# Remodelling a nanobody's interface with a Halobacteriovorax pseudoazurin

The target, an exported pseudoazurin from an unclassified Halobacteriovorax, possibly one domain of it: MFFEPSYLQINKGDTVTFKPMESFAHQPQSIFSPDGERKWQAEKGKSITVKFEKEGIHIYNCKFHFVMGMAGIIQVGKATNFEQAKNFIKTYQTKVAMRKERLIKNLNQVKN

The starting binder, a 112-residue nanobody: EVQLVESGGGLVQAGGSLRLSCVASGIDFRLATLAWYRQPPGNERDWVATIGRFIIAHADSVKGRFTVSRDNAKNTLYLQMNSLEPEDTATYYCWDYKHKIWGQGTLVTVSS

A model of the two together, with the target as the first chain:
Amino acid sequence: MFFEPSYLQINKGDTVTFKPMESFAHQPQSIFSPDGERKWQAEKGKSITVKFEKEGIHIYNCKFHFVMGMAGIIQVGKATNFEQAKNFIKTYQTKVAMRKERLIKNLNQVKN
Amino acid sequence: EVQLVESGGGLVQAGGSLRLSCVASGIDFRLATLAWYRQPPGNERDWVATIGRFIIAHADSVKGRFTVSRDNAKNTLYLQMNSLEPEDTATYYCWDYKHKIWGQGTLVTVSS
């Protein structure tokens, strides 16, 4: 149970639609962003379209499945907040019961 | 052997429409994450859109005009291009994230 793709690089201003899976249990939401925090959350079982205006690393999870390692990364342009994202993931991993290494592996795909 | 073959390029007038196809073989298409890129003459290859199981993403420059889609029964990725502009002139490539493989490309020329 995981987001696919779990790492995606886009540019400032690009949009991402997070589609519902065949299960109604998924609810994607932002959990970490570069600056001037903006939180978004899909309605359970529905898609959400997000325009990413802030450059840097954005992290999202499923509200209901995050303890199982269901999280992903959107890199918007340059990874301006890479160290902050790394520190966030270290703390976040303590809240995850399964597949703890998945998010750090995704961070290792970051370019810049 | 993984193979991606683009088709549907051609000459079109500004304001027109075109649909590109990318037929994939040698992959599990239902699980694939695939993208369209384009390379304008004399320029670098630019990301256009990505489609996976959970995510659809579009570059801001094409949002509202281009739509990525897929037909799993035909192992085919599509790019519907509407309201074409001369700046959309490029060779369009499909890309498979898992195998890191490009197609050969299909040329789109948009005349004013």

Numbering runs sequentially along each chain, without an antibody scheme. Structures and binding changes alike come from a model's assessment of each variant, not from measurement.

The site centers on the target's N-terminal strands and loops. In the starting complex, the binder's CDR2 lies along one strand, with the backbones of Phe54, Ile56 and His58 hydrogen-bonded to target Lys19, Thr17 and Thr15, respectively. Binder Ile55 rests on target Pro5, Val16 and Phe18, while framework residues Trp47 and Asp60 meet target Asp14.

Each round changes the best design so far, called the parent. Replacements carry forward only when the variant improves on it.

## Round 1: Arg53 to Asp, Tyr97 to Arg

The predicted effect of replacing Arg53 with Asp in CDR2 and Tyr97 with Arg in CDR3 is positive, and this variant becomes the parent.

Both old residues only graze the target. Asp53 now packs against target Glu4 and forms a backbone hydrogen bond with it, while Arg97 reaches the backbone of target Tyr7. Binder Thr33 also gains a hydrogen bond to Glu4, although binder Thr50 loses its packing on target Leu8. The added bonds plausibly explain the gain, but neither replacement can be credited alone.

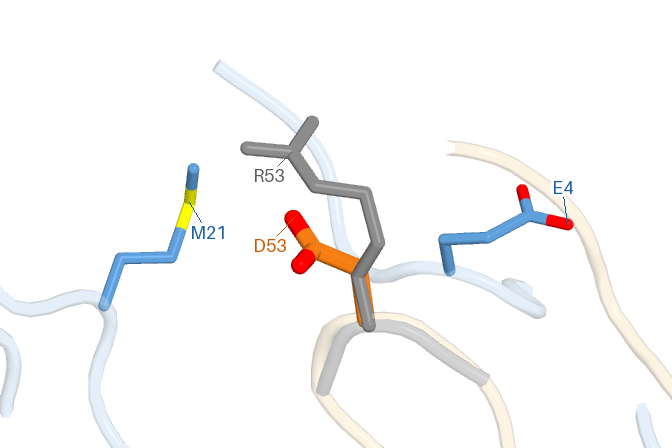
Arg53 to Asp near target Glu4 and Met21, with the old side chain gray, the new one orange and target residues blue. Throughout, dashed lines are the polar contacts of just the one model drawn; the text follows the consensus of the predictions, so the two can differ.

## Round 2: Thr50 to Asn, Ile55 to Phe

Changing Thr50 to Asn and Ile55 to Phe, both in CDR2, is predicted to be severely damaging.

The model cannot place this variant reliably, so there are no new contacts to inspect. In the parent, Thr50 sits at the edge of target Leu8, and Ile55 packs on target Pro5 and Phe18. A rigid ring may crowd that patch, or polar Asn may suit Leu8 poorly.

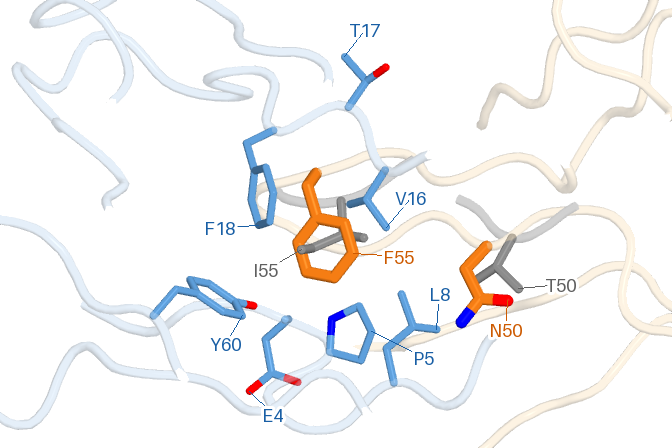
Ile55 to Phe and Thr50 to Asn, with target Pro5, Leu8, Val16 and Phe18.

## Round 3: Gly52 to Asn, Ile55 to Val

Gly52 to Asn together with Ile55 to Val has a strongly negative predicted effect.

No dependable complex emerges. Binder Gly52 lies beside target Glu4 and Pro5, where a side chain may not fit. Val also offers one carbon fewer than Ile to cover target Pro5 and Phe18, so either replacement could be responsible.

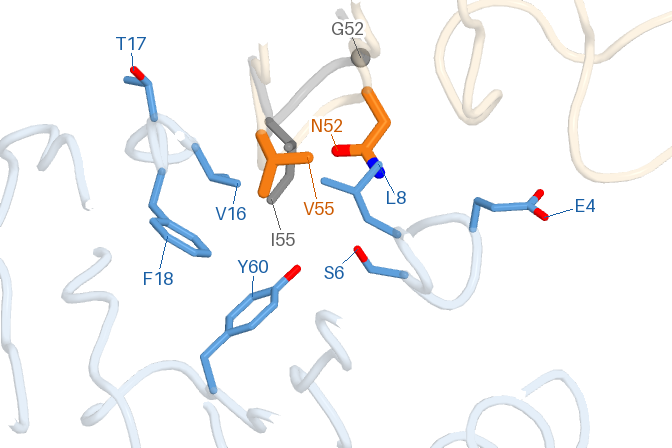
Ile55 to Val and Gly52 to Asn, with target Glu4, Leu8, Val16 and Phe18.

## Round 4: Phe54 to Tyr, Ala57 to Leu

With Phe54 changed to Tyr and Ala57 to Leu, predicted binding deteriorates sharply.

The binding mode becomes uncertain. The parent's Phe54 lies among target Phe3, Pro20, Met21, His26 and Met70, and its Ala57 rests against target Val16. Both replacements add bulk where the chains already touch, which suggests crowding at one position or both.

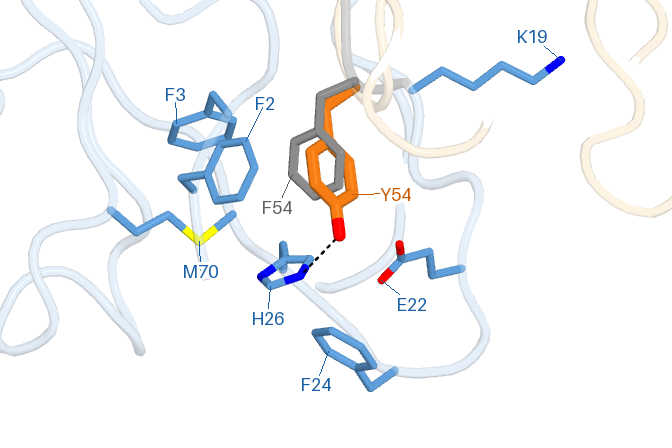
Phe54 to Tyr, with target Phe3, Lys19, His26 and Met70.

## Round 5: Thr33 to Ile, Phe54 to Ala

Thr33 to Ile in CDR1, paired with Phe54 to Ala, is predicted to be tolerated, with no gain over the parent.

Ile33 still packs on target Pro5 but has no hydroxyl to bond with target Glu4. Ala54 gives up target Pro20, His26 and Met70, yet still touches Phe3 and Met21 and retains the backbone bonds to Glu4 and Lys19. The ring appears dispensable, perhaps because the backbone does much of the work here.

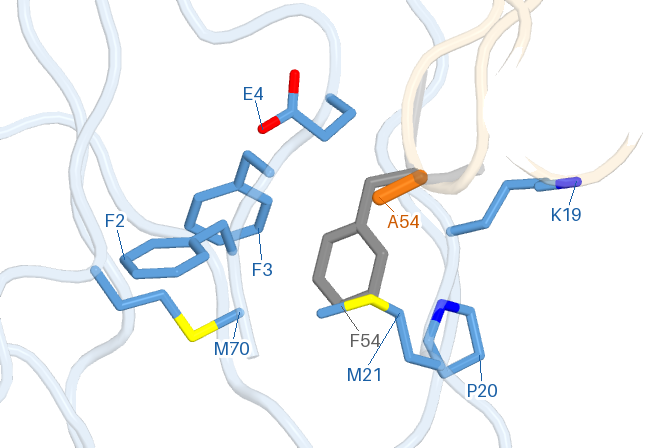
Phe54 to Ala, with target Phe3, Glu4, Lys19 and Met21.

## Round 6: Leu31 to Tyr, Ile55 to Leu

The predicted effect of Leu31 to Tyr with Ile55 to Leu is neutral, so the parent stays.

CDR1 position 31 only brushes target Glu4 with either side chain. Leu55 keeps target Pro5 and trades Phe18 for Leu8 and Val16, while binder Phe54 loses touch with target Met70. This looks like an even exchange of hydrophobic contacts.

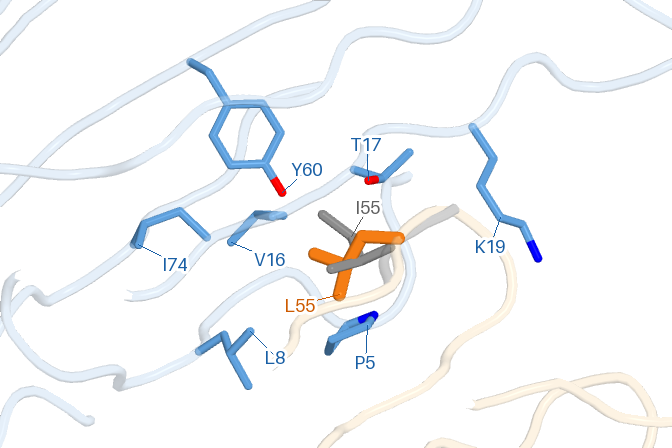
Ile55 to Leu, with target Pro5, Leu8 and Val16.

## Round 7: Phe54 to Ser, Ile55 to Leu

Combining Phe54 to Ser with Ile55 to Leu is predicted to be advantageous, and both replacements carry forward.

Ser54 sheds most of the ring's packing but keeps target Phe3 and the backbone bonds to Glu4 and Lys19. It also packs on Glu4, and its hydroxyl bonds to that residue's backbone. Leu55 covers target Val16 as well as Pro5 and Phe18. Leu55 brought no gain alongside Tyr31, so Ser54 or the combination may matter, though neither is isolated.

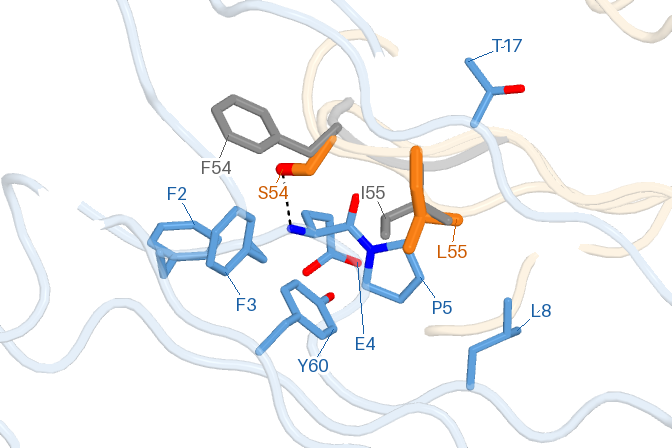
Phe54 to Ser and Ile55 to Leu, with target Phe3, Glu4, Pro5 and Leu8.

## Round 8: Gly52 to Asp, Leu55 to Ile

Replacing Gly52 with Asp while returning Leu55 to Ile is predicted to be highly damaging.

The model finds no convincing arrangement of the chains. In the parent, the backbone of Gly52 bonds to target Lys19, an approach that a side chain could obstruct. Ile55 worked in earlier parents, making Asp52 the likelier cause.

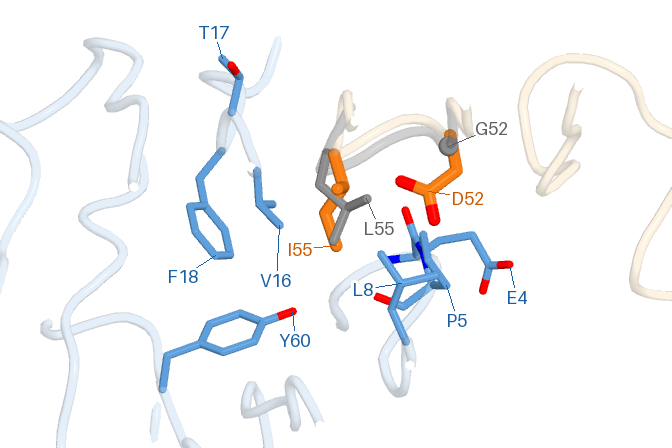
Leu55 to Ile and Gly52 to Asp laid onto the earlier design's pose, with target Glu4, Pro5, Val16 and Phe18.

## Round 9: Gly52 to Leu, His58 to Gln

For Gly52 to Leu with His58 to Gln, also in CDR2, the predicted effect is strongly negative.

Again the complex is poorly defined. His58 bonds to target Thr15 through its backbone, which Gln could also do. Neutral polar, acidic and hydrophobic replacements of Gly52 have now all accompanied large losses. That suggests a need for glycine's small size or flexibility, although each came with another change.

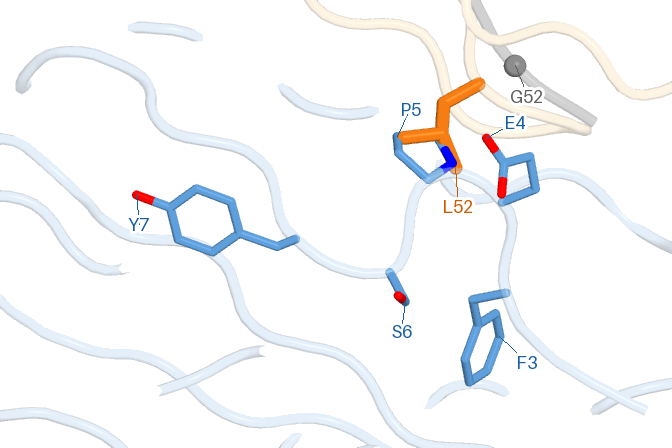
Gly52 to Leu laid onto the earlier design's pose, with target Phe3, Glu4 and Pro5.

## Round 10: His58 to Leu

On its own, His58 to Leu has a positive predicted effect and gives a new parent.

The backbone bond to target Thr15 is unchanged, while binder Ser54 and Ala57 lose packing on target Glu4 and Val16, respectively. The gain belongs to this replacement, but the contacts do not explain it.

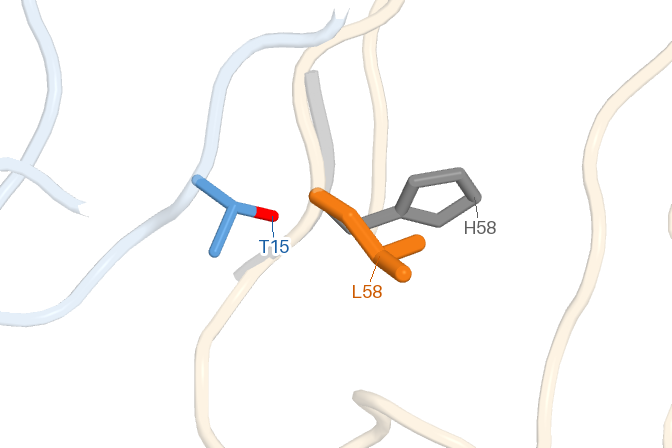
His58 to Leu beside target Thr15.

## Round 11: Ala59 to Gly

Ala59 to Gly, in CDR2, is predicted to be tolerated without improving on the parent.

Either residue makes only glancing contact with target Asp14, so the methyl group seems to contribute little.

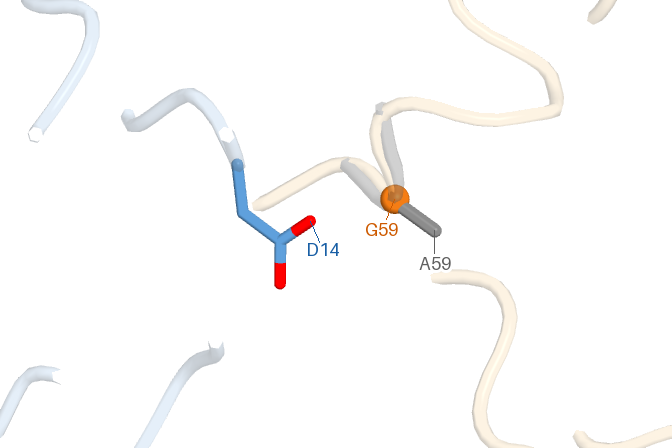
Ala59 to Gly beside target Asp14.

## Round 12: Asp53 to Pro, Leu58 to Ile

Predicted binding is about the same after changing Asp53 to Pro and Leu58 to Ile, and neither is kept.

Proline has no backbone NH, and position 53 exchanges its hydrogen bond to target Glu4 for packing. Binder Ser54 also regains packing on Glu4, possibly compensating. Ile58 preserves the bond to target Thr15. A negative charge at binder position 53 appears unnecessary.

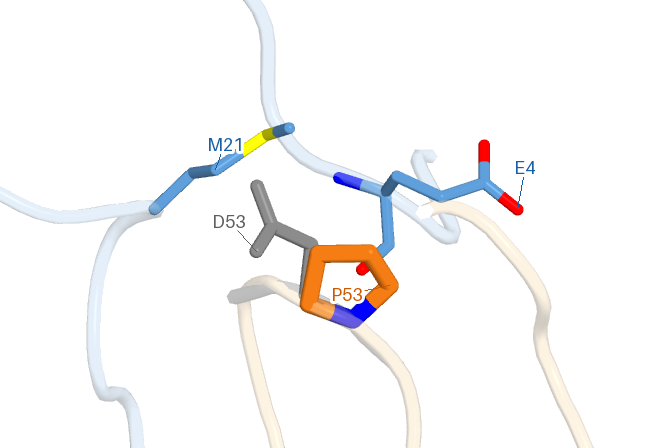
Asp53 to Pro, with target Glu4 and Met21.

## Round 13: Leu55 to Ile, Arg97 to Glu

Leu55 to Ile combined with Arg97 to Glu is predicted to be very damaging.

Ile55 loses target Val16 but gains a backbone bond to Glu4, and binder Trp47 and Asp53 add packing. Glu97, however, makes no lasting contact. Unlike Arg, its carboxylate cannot donate a hydrogen bond to the backbone of target Tyr7. That loss is a plausible cause, though Ile55 may share responsibility.

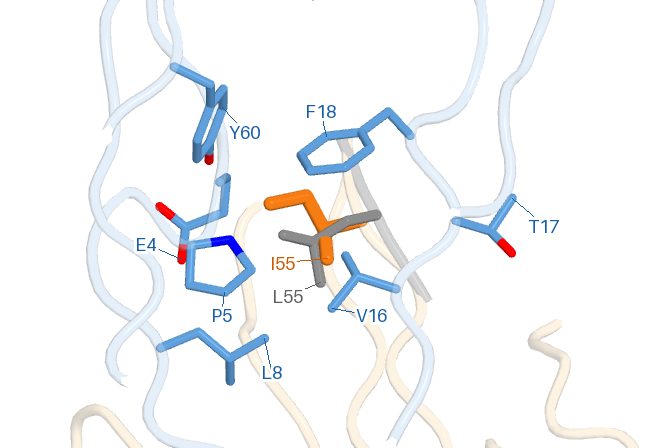
Leu55 to Ile, with target Glu4, Pro5, Val16 and Phe18.

## Round 14: Ser54 to Gln, Leu58 to Phe

The predicted effect of Ser54 to Gln with Leu58 to Phe is negative.

Gln54 retains the hydrogen bonds of Ser and adds packing on target Met21, while Phe58 keeps the bond to target Thr15. Binder Asp60 even gains a salt bridge with target Lys51. These contacts leave the decline unexplained, a reminder that more contacts need not mean a better design.

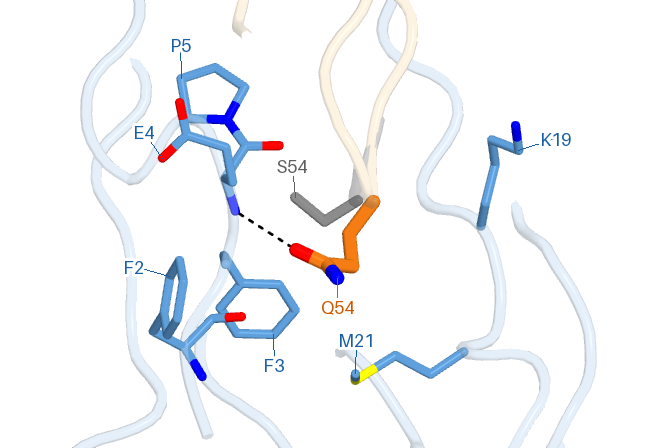
Ser54 to Gln, with target Phe3, Glu4, Lys19 and Met21.

## Round 15: Ala57 to Phe, Leu58 to Ile

Changing Ala57 to Phe and Leu58 to Ile has a severely negative predicted effect.

The variant has no reliable placement. Binder Ala57 lightly touches target Leu8, Ile10, Thr15 and Val16, a mostly hydrophobic surface that may leave little room. Ile58 was tolerated in round 12, and Leu57 also accompanied a large loss, so bulk at position 57 is the likelier problem.

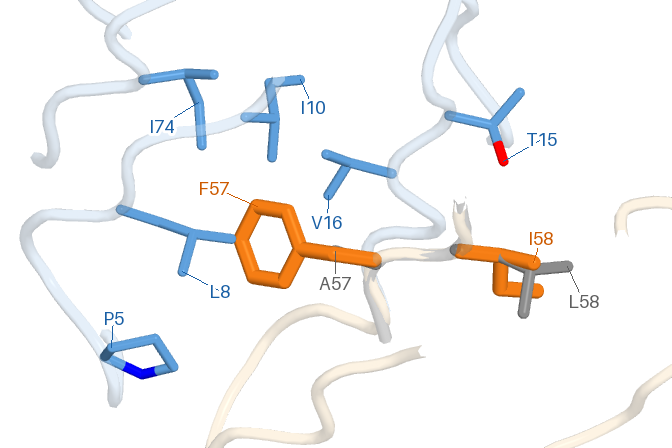
Ala57 to Phe and Leu58 to Ile laid onto the earlier design's pose, with target Leu8, Ile10, Thr15 and Val16.

## Round 16: Leu31 to Asp, Ser54 to Arg

Leu31 to Asp with Ser54 to Arg is predicted to be strongly damaging.

Arg54 keeps the backbone pairing, touches target Met21 and bonds to the backbone of Phe2, but loses the side-chain bond to Glu4. It also brings a charge beside nonpolar target Phe3 and Met21. Asp31 remains peripheral, though it might repel Glu4. Either new charge could be costly.

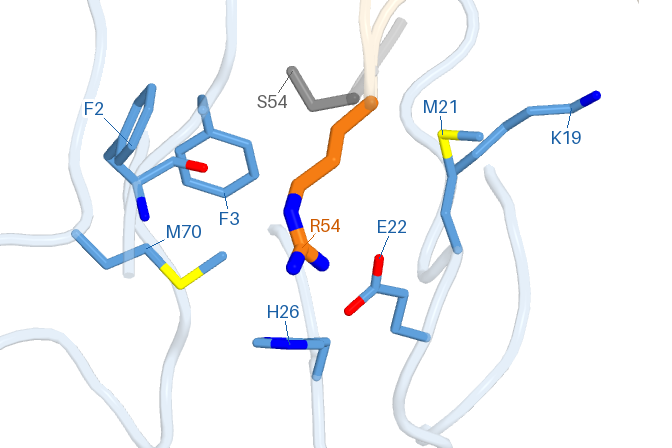
Ser54 to Arg, with target Phe2, Phe3, Lys19 and Met21.

## Round 17: Leu58 to Met

Leu58 to Met is predicted to be tolerated, and the parent is retained.

The backbone bond to target Thr15 persists. Together with the Ile variant, this suggests that several nonaromatic hydrophobic side chains serve equally well here.

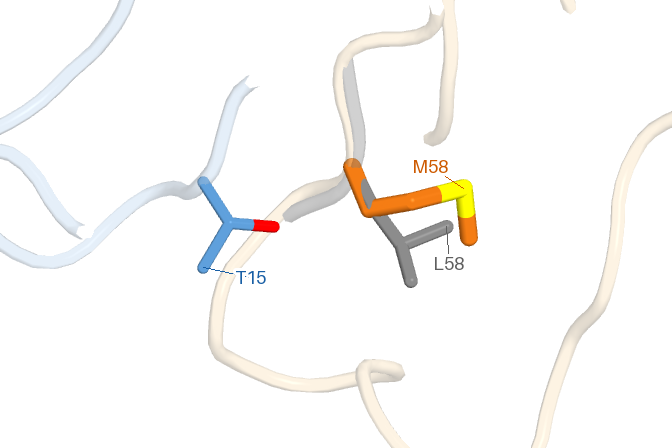
Leu58 to Met beside target Thr15.

## Round 18: Thr50 to Glu

The single replacement Thr50 to Glu has a large negative predicted effect.

The model no longer settles on a complex. The parent's Thr50 packs on target Leu8, where a longer, charged side chain would probably be cramped and cut off from water. The loss with Asn50 in round 2 is consistent with a dislike of more polar residues here.

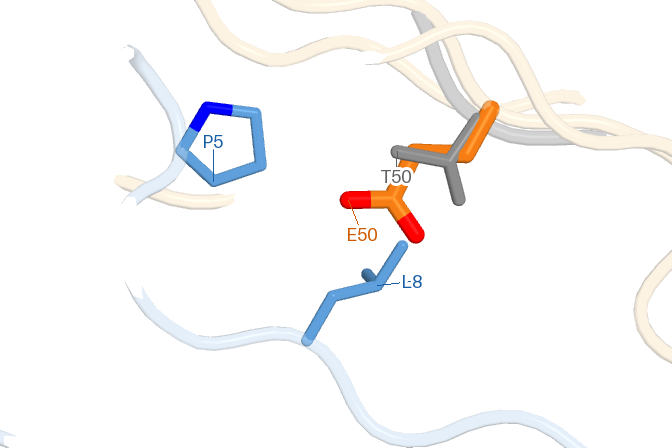
Thr50 to Glu laid onto the earlier design's pose, with target Pro5 and Leu8.

## Round 19: Ser54 to Asp, Leu58 to Ile

Ser54 to Asp alongside Leu58 to Ile is predicted to be highly damaging.

The hydrogen bonds at both positions survive, and Asp54 now packs against target Glu4, bringing two acidic residues together. Since Ile58 was tolerated in round 12, repulsion or partial burial of the Asp54 charge is a reasonable inference.

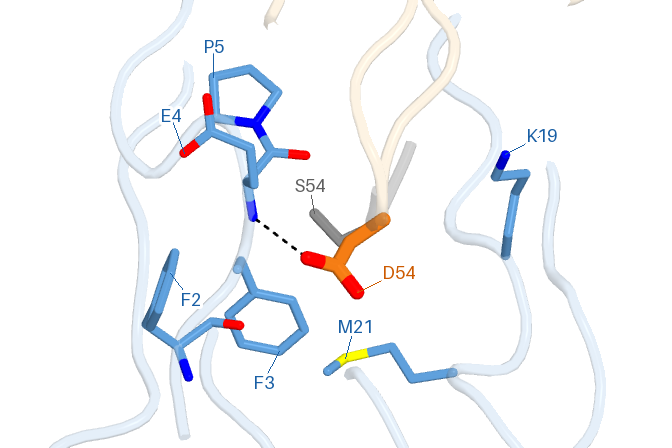
Ser54 to Asp, with target Phe3, Glu4 and Lys19.

## The resulting design

The best design is the parent from round 10: EVQLVESGGGLVQAGGSLRLSCVASGIDFRLATLAWYRQPPGNERDWVATIGDSLIALADSVKGRFTVSRDNAKNTLYLQMNSLEPEDTATYYCWDRKHKIWGQGTLVTVSS

It carries Arg53 to Asp, Phe54 to Ser, Ile55 to Leu, His58 to Leu and Tyr97 to Arg. Its interface is modelled with confidence, and its predicted binding is far better than that of the starting nanobody.

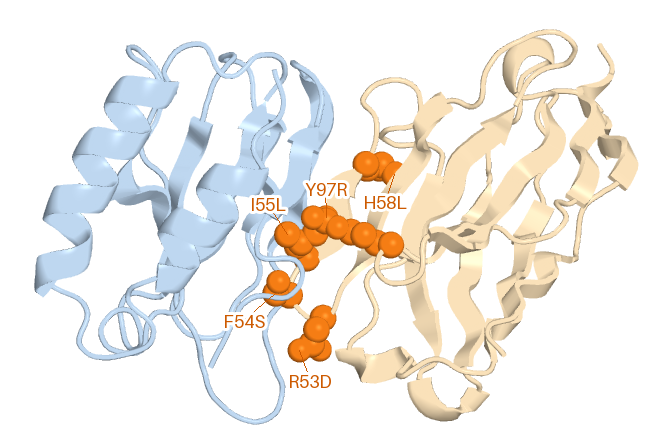
The whole final complex, with the target pale blue, the binder pale orange and side chains that differ from the start as orange spheres.

## What this target wants from a binder

The predictions favor a CDR2 whose backbone, from positions 52 to 58, hydrogen-bonds to target Glu4, Lys19, Thr17 and Thr15. Close to the target, they favor compact binder residues: Thr50 against Leu8, Gly52 beside the Glu4 loop, and Ala57 near Val16.

Binder position 54 does best with small, uncharged Ser, paired with Leu55 over target Pro5, Val16 and Phe18. Position 58 favors Leu over His and accepts Met or Ile. Arg97 supplies a hydrogen bond to the backbone of target Tyr7, while positions 53 and 59 allow some variation.

The predictions argue against any side chain at binder position 52, bulk at 57, charge at 50 or 54, and an acid at 97. Of these warnings, only the one against Glu50 rests on a lone replacement; the others are inferred from pairs.